# Fitting a Minibinder to an Archaeal ATP-Cone Protein

The surface considered here belongs to an ATP-cone domain-containing protein from Archaea. It is largely helical, with valine and leucine side chains lying among lysine, arginine and glutamate. An 87-residue helical minibinder covers it, pairing hydrophobic contacts with salt bridges.

Target sequence: MVKVVKRDGRVEEFIPEKIVVSVLKAGAPVDVARRIARKIECMVMDRENVTAKELTKMILSELRAVNEEWYRNWIVFDMAVKKRRTEEELK

Starting binder: MTLRERFKRKLRRRARRALRDVPEEEREFLIAIGIKLFDLAFPGPIAETEEAERKADGFVERLVAYLRDLAEEGAESVRPLHRRVAQ

Folding the sequences together gives this model.
């Protein structure tokens, strides 16, 4: 099972449902959220590891392809709650 | 009562209504999963602004719809989820 390497070096289990709820949080409907999560799971399933940064980039790429507003909601919401790498990604 | 507790109470109420035709054991299991998923989506404080509350309210609605999809798909869909989020 693929593992997720966090920025601080911790290793966590890959949980597709985290992708689902993150996309729901951005405003997308359930069918879109589930489709994106399944697609990303397929893209990484043969990997030993994937970084959290890579996963975030993959999710954002898929979300932007479907709806620009949901992509922007993700960026704005993440900035408001966490105040981390969102500003760096926007540059 | 905190804003987070208020939204979790709303989630439970709405999910019980949306899943009322589902056997009680499965319904309560899905609600517990929904609470864990809510915490994954909101790991920190929820801002007490009108915009943040509206967004959280919309998220609760969509999360309930997701739980309904899982219920309609049956035990195959929920069994792996239990393993992943119960930890």

All structures and changes in binding described here are computed by a model that assesses predicted interfaces, and none is measured. Each trial makes substitutions in the template, meaning the best design so far, and is compared with it. Residues belong to the binder unless identified as the target's.

## The faces of helices 2 and 3

Following Leu11Phe and Ala41Glu in trial 1, the binder is predicted to bind far less tightly. Leu11, in helix 1, has no steady target contact. Ala41, in helix 2, rests against target Val21, and its backbone hydrogen-bonds to target Lys25. The variant cannot be placed reliably, perhaps because a long, charged glutamate fits poorly where alanine sits. The starting design remains the template.

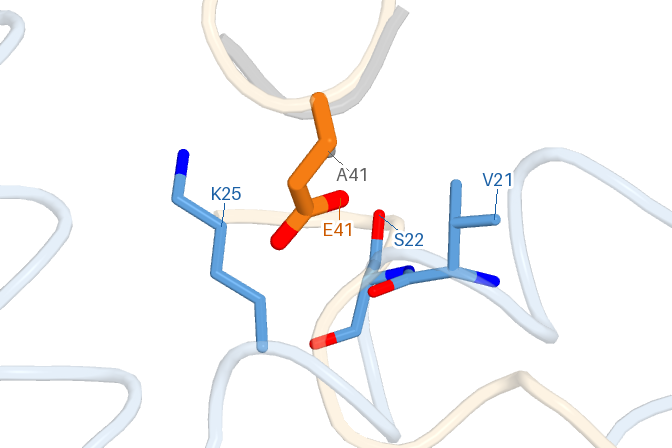
Ala41Glu laid onto the template's pose, with the old side chain gray, the new one orange, and target Val21, Ser22 and Lys25 blue. The close-ups each come from a single predicted structure, whose polar contacts are dashed; the discussion ignores those that don't recur across predictions.

In trial 2, Ala56Leu and Val60Ala, both in helix 3, leave the modelled hold on the target tighter. Leu56 reaches target Val81, whereas alanine has no steady partner, and position 60 makes no lasting contact in either form. The binder shifts: Ala41 loses its packing and hydrogen bond, while Leu37, Phe42 and Ile46 gain target Glu17, Lys82 and Val81, respectively. Better burial of that valine is a plausible explanation, and both substitutions enter the template.

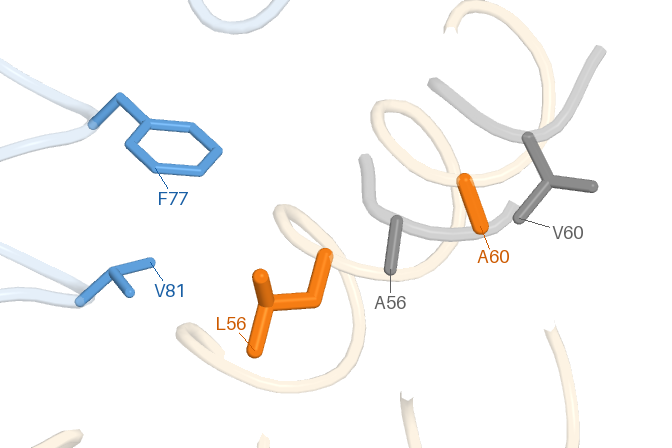
Ala56Leu and Val60Ala, with target Phe77 and Val81.

Against this template, Tyr66Lys and Leu81Gln in trial 3 are predicted to make a much poorer binder. Tyr66, in helix 3, lies across target Val20, Leu24, Val30 and Arg34, and Leu81, in helix 4, meets target Glu17. No dependable pose emerges. Lysine probably suits this site badly, since it replaces a broad ring with a positive charge near an arginine.

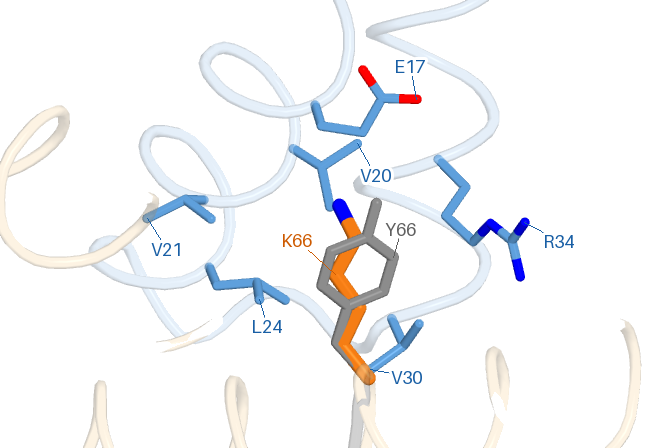
Tyr66Lys laid onto the template's pose, with target Val20, Leu24, Val30 and Arg34.

The sequence containing Phe59Leu and Ala75Pro, trial 4, is expected to bind much more loosely. Phe59, in helix 3, contacts target Val21, Leu24, Lys25 and Phe77, while Ala75 has no steady partner. The variant's placement is uncertain. Leucine is smaller than phenylalanine, but proline lacks a backbone amide hydrogen and may disturb helix 4, so the loss need not originate at the interface.

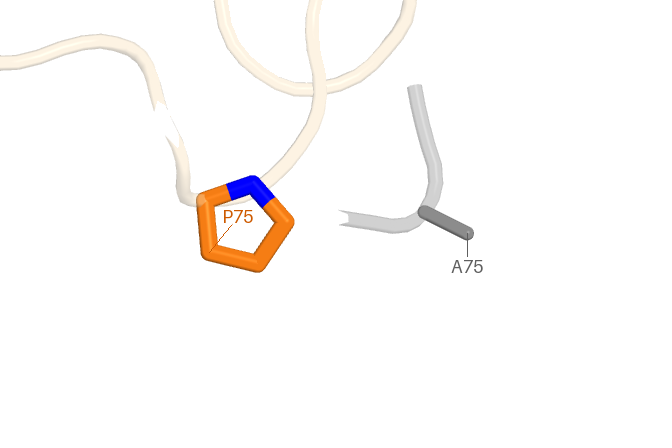
Ala75Pro laid onto the template's pose, with no target residue near enough to draw.

## The loop and the adjoining helix 3

Following Ile46Asp and Lys55Arg in trial 5, the binder is predicted to bind less tightly. In the loop between helices 2 and 3, Ile46 sits against target Val81, which aspartate only grazes. Arg55, in helix 3, keeps target Phe77 and adds a hydrogen bond to target Asn73, but gives up target Val81. Leu56 also loses that valine, and Phe42 and Phe59 lose target Phe77. The new bond apparently cannot repay the lost hydrophobic packing.

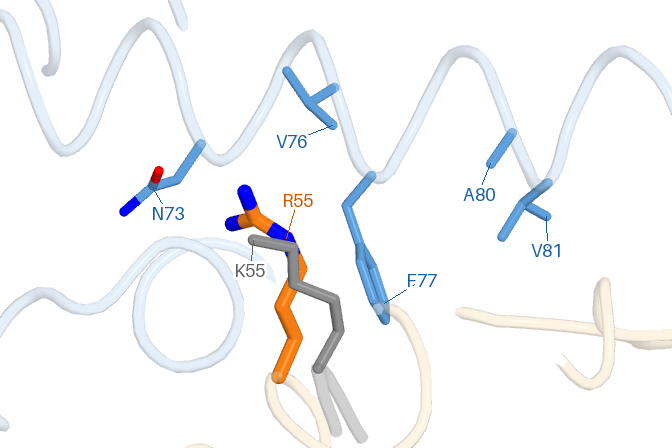
Lys55Arg, with target Asn73, Phe77 and Val81.

In trial 6, Phe42Tyr and Ala52Glu leave the computed hold about as it was. In the loop, Tyr42 retains target Lys25 but loses target Phe77 and Lys82, and Glu52, in helix 3, loses alanine's contact with target Val81. The binder shifts, parting Ile46 and Ala47 from target Val81 and Glu51 from target Ala80. Ala41 regains its original packing and hydrogen bond, which may compensate. The template stays unchanged.

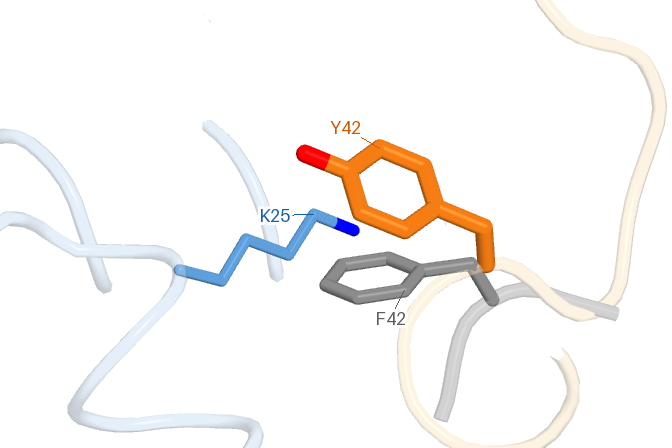
Phe42Tyr and target Lys25, with the template laid onto the new pose.

Against the template, Ala47Met and Tyr66Ile in trial 7 are predicted to give a far poorer binder. Ala47 ties the loop to target Val81 through a hydrogen bond between backbones. The variant has no trustworthy pose to inspect, but a short, branched isoleucine probably cannot span the surface that Tyr66 covers, and methionine may crowd the loop.

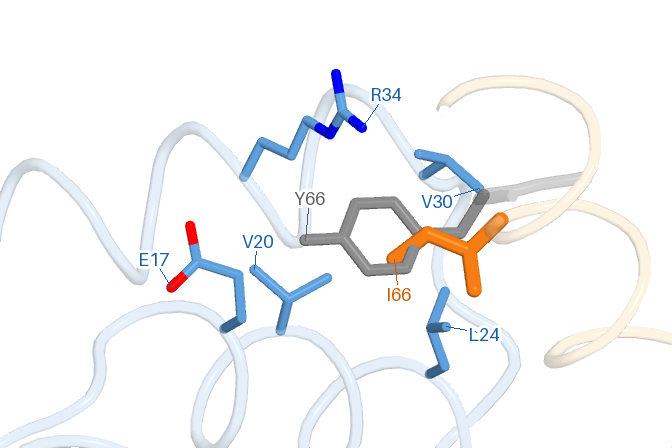
Tyr66Ile, with target Val20, Leu24, Val30 and Arg34.

## The patch around target Val21 and Leu24

The sequence containing Phe59Trp and Arg62His, trial 8, is modelled as binding far more loosely. In a shifted pose, Trp59 keeps only target Phe77. His62, in helix 3, still touches target Leu24 but loses arginine's hydrogen bond to that residue's backbone and its contact with target Gly27. Phe42 also leaves target Lys82. Tryptophan may be too bulky, histidine too short, or both.

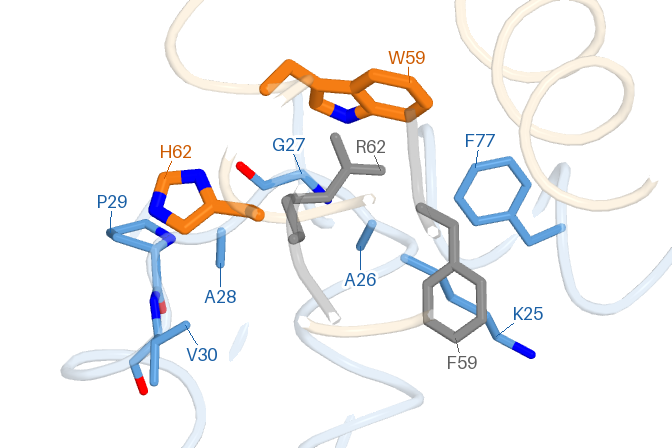
Phe59Trp and Arg62His, with target Lys25, Gly27 and Phe77.

Following Leu40Glu and Tyr66Arg in trial 9, the binder is expected to bind much less tightly. Leu40, in helix 2, leans on target Lys18 and hydrogen-bonds to it through the backbone. The variant finds no convincing placement. Although glutamate could attract that lysine, it sacrifices hydrophobic surface, and Arg66 may be repelled by target Arg34.

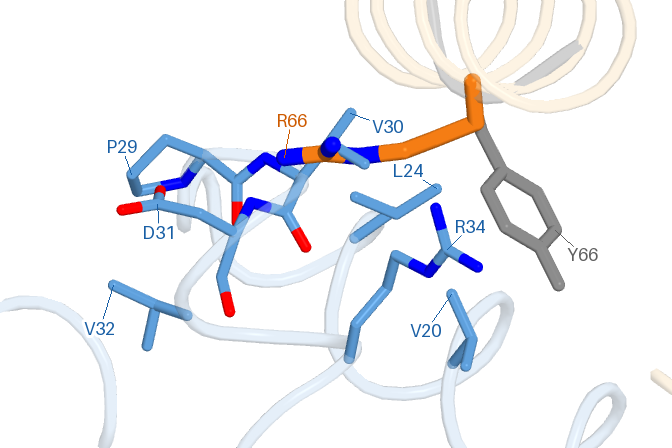
Tyr66Arg laid onto the template's pose, with target Val20, Leu24, Val30 and Arg34.

In trial 10, Leu37Arg and Glu51Asp leave the predicted hold far looser. Leu37, in helix 2, covers target Glu17 and Val21, while Glu51, in helix 3, touches target Ala80. The new pose is too uncertain to interpret. Placing a charge against valine seems more disruptive than shortening an acidic side chain, although this trial cannot separate the two.

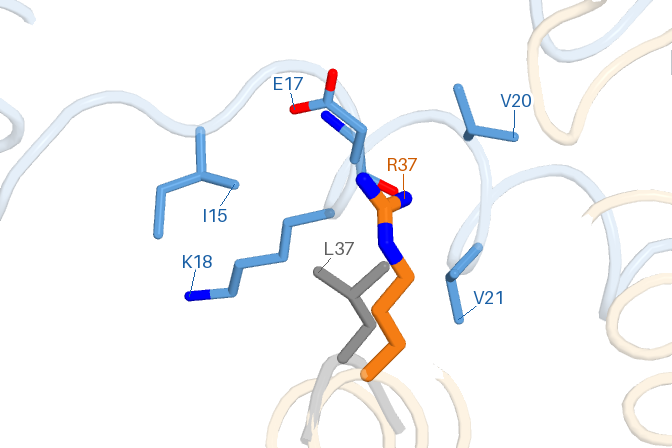
Leu37Arg laid onto the template's pose, with target Glu17, Lys18 and Val21.

Against the template, Ala41Asp and Phe59Ile in trial 11 are predicted to yield a much poorer binder. Ala41 only brushes target Lys18, Val21 and Ser22, whereas Phe59 is well engaged, and neither replacement makes a steady contact. As the binder moves, Phe42, Leu56 and Tyr66 lose target Lys25, Val81 and Leu24, respectively. Together with trial 1, this suggests that position 41 accommodates an acid poorly. The template is still the design from trial 2.

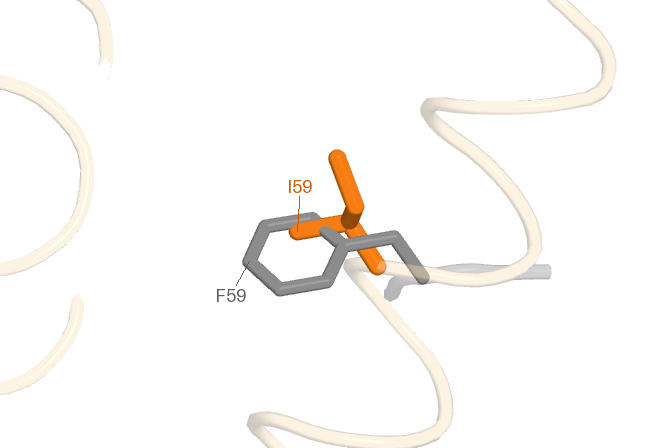
Phe59Ile, with the template laid onto the new pose and no target residue near enough to draw.

## Along helix 3, from target Arg34 to the loop

The sequence containing Asp69Glu and Pro80Ala, trial 12, is computed to bind more tightly. Glu69, in helix 3, preserves aspartate's contact with target Val30 and salt bridge with target Arg34. Neither residue at position 80 steadily touches the target. Elsewhere, Lys55 gains target Ala80 and Tyr66 gains target Val21. The longer acid may bridge more comfortably, or removing proline may steady helix 4. Both substitutions are carried forward.

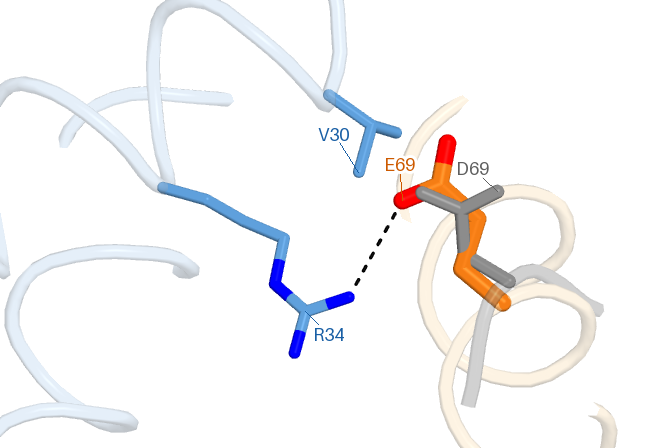
Asp69Glu, with target Val30 and Arg34.

Following Tyr66Phe and Leu81Ala in trial 13, the binder is predicted to bind far less tightly than the new template. Phe66 keeps target Val20, Val30 and Arg34 but exchanges target Val21 and Leu24 for target Glu17, which Ala81 still touches. Phe42 gains target Val81, while Leu40 loses its hydrogen bond to target Lys18. The tyrosine hydroxyl or leucine's bulk may matter, but these modest contact changes do not explain so large a loss.

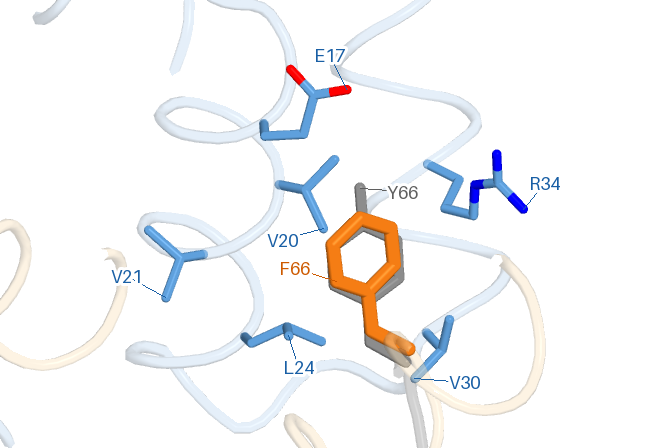
Tyr66Phe, with target Glu17, Val20, Val21, Leu24, Val30 and Arg34.

In trial 14, Glu51Asp and Phe59Ile leave the modelled hold roughly as it was. Asp51 only skims target Ala80, and Ile59 keeps target Lys25 and Phe77 while losing target Val21 and Leu24. Ala41 picks up that valine, but Phe42, Leu56 and Tyr66 lose target Lys82, Val81 and Leu24, respectively. Neither substitution is kept. Their tolerance here points to Leu37Arg and Ala41Asp as the likelier causes of the losses in trials 10 and 11, although the template differs.

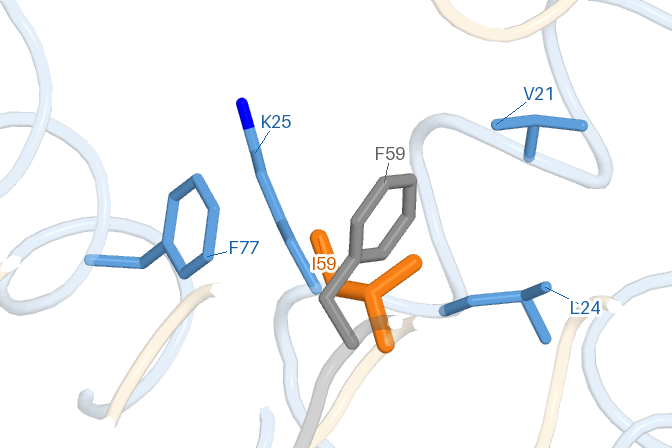
Phe59Ile, with target Val21, Leu24, Lys25 and Phe77.

Against the template, Phe29Leu and Phe59Leu in trial 15 are predicted to make a better binder. Position 29, in helix 2, has no steady target contact before or after. Leu59 retains target Leu24, Lys25 and Phe77, while target Val21 passes from positions 59 and 66 to Ala41. The contacts do not clearly explain the gain, and packing within the binder may contribute. Both substitutions join the template, and Ala75Pro now looks the likelier problem in trial 4.

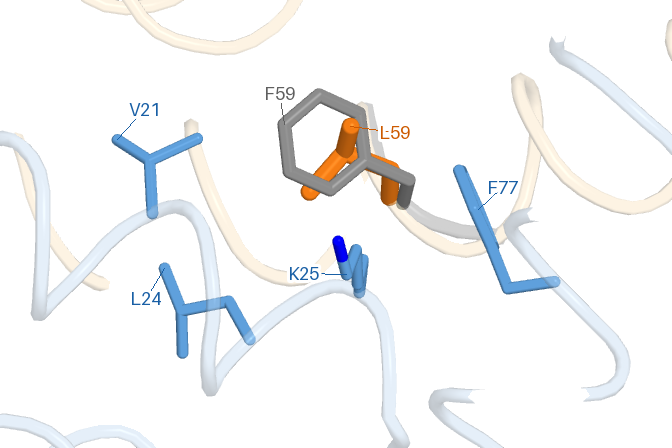
Phe59Leu, with target Val21, Leu24, Lys25 and Phe77.

The sequence containing Pro45Glu and Ala47Pro, trial 16, is expected to bind more loosely. Pro45 rests on target Lys83, and their backbones share a hydrogen bond, whereas Glu45 merely grazes target Val81. Pro47 touches that valine but loses alanine's backbone bond to it, possibly because proline cannot donate one. Phe42 gains target Val81, but Ala52 and Lys55 lose it, and Lys55 also leaves target Ala80. Disrupted backbone pairing is a likely cause, and neither substitution is kept.

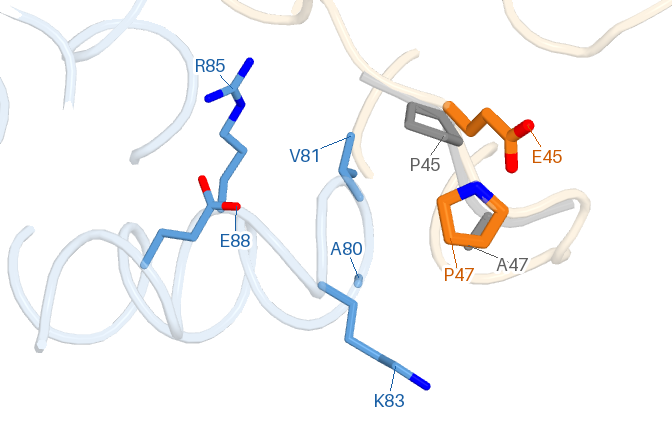
Pro45Glu and Ala47Pro, with target Ala80, Val81 and Lys83.

## The interface as a whole

The best design is that of trial 15, which is predicted to bind far better than the starting binder. It carries Phe29Leu, Ala56Leu, Phe59Leu, Val60Ala, Asp69Glu and Pro80Ala. Because these arrive in pairs, their individual contributions remain unresolved.

Final binder: MTLRERFKRKLRRRARRALRDVPEEERELLIAIGIKLFDLAFPGPIAETEEAERKLDGLAERLVAYLRELAEEGAESVRALHRRVAQ

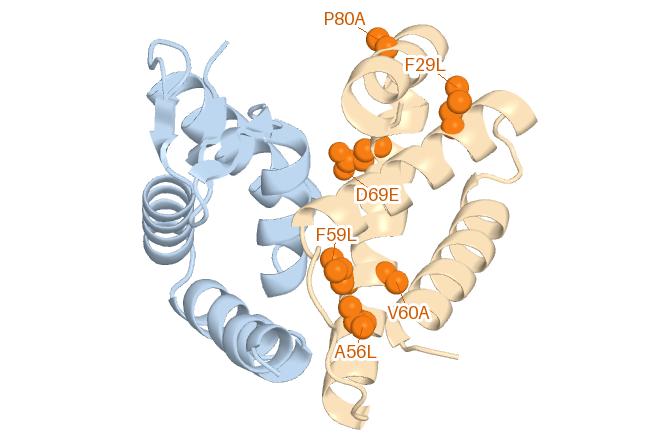
The final complex, with the target pale blue, the binder pale orange, and side chains that differ from the start as orange spheres.

The predictions favor hydrophobic cover over two regions of the target. Around target Val20, Val21 and Leu24, they favor leucine at binder position 37, a small alanine at 41, tyrosine at 66 and a medium-sized hydrophobic residue at 59, which need not be aromatic. Around target Phe77 and Val81, they favor Phe42, Ile46 and Leu56, with a loop whose backbone pairs with the target's at Pro45 and Ala47. Polar contacts complete the modelled interface: Arg62 bonds to the backbone of target Leu24, the backbone of Leu40 bonds to target Lys18, Glu69 and Glu73 pair with target Arg34, and Arg84 pairs with target Glu17, which Leu81 also covers.

Within the limits of paired substitutions, the predictions disfavor arginine at 37, acids at 40, 41 or 46, tryptophan at 59 together with histidine at 62, and proline at 47 or 75. Above all, they favor keeping Tyr66, since every variant that replaces it, even with phenylalanine, is predicted to bind far more weakly.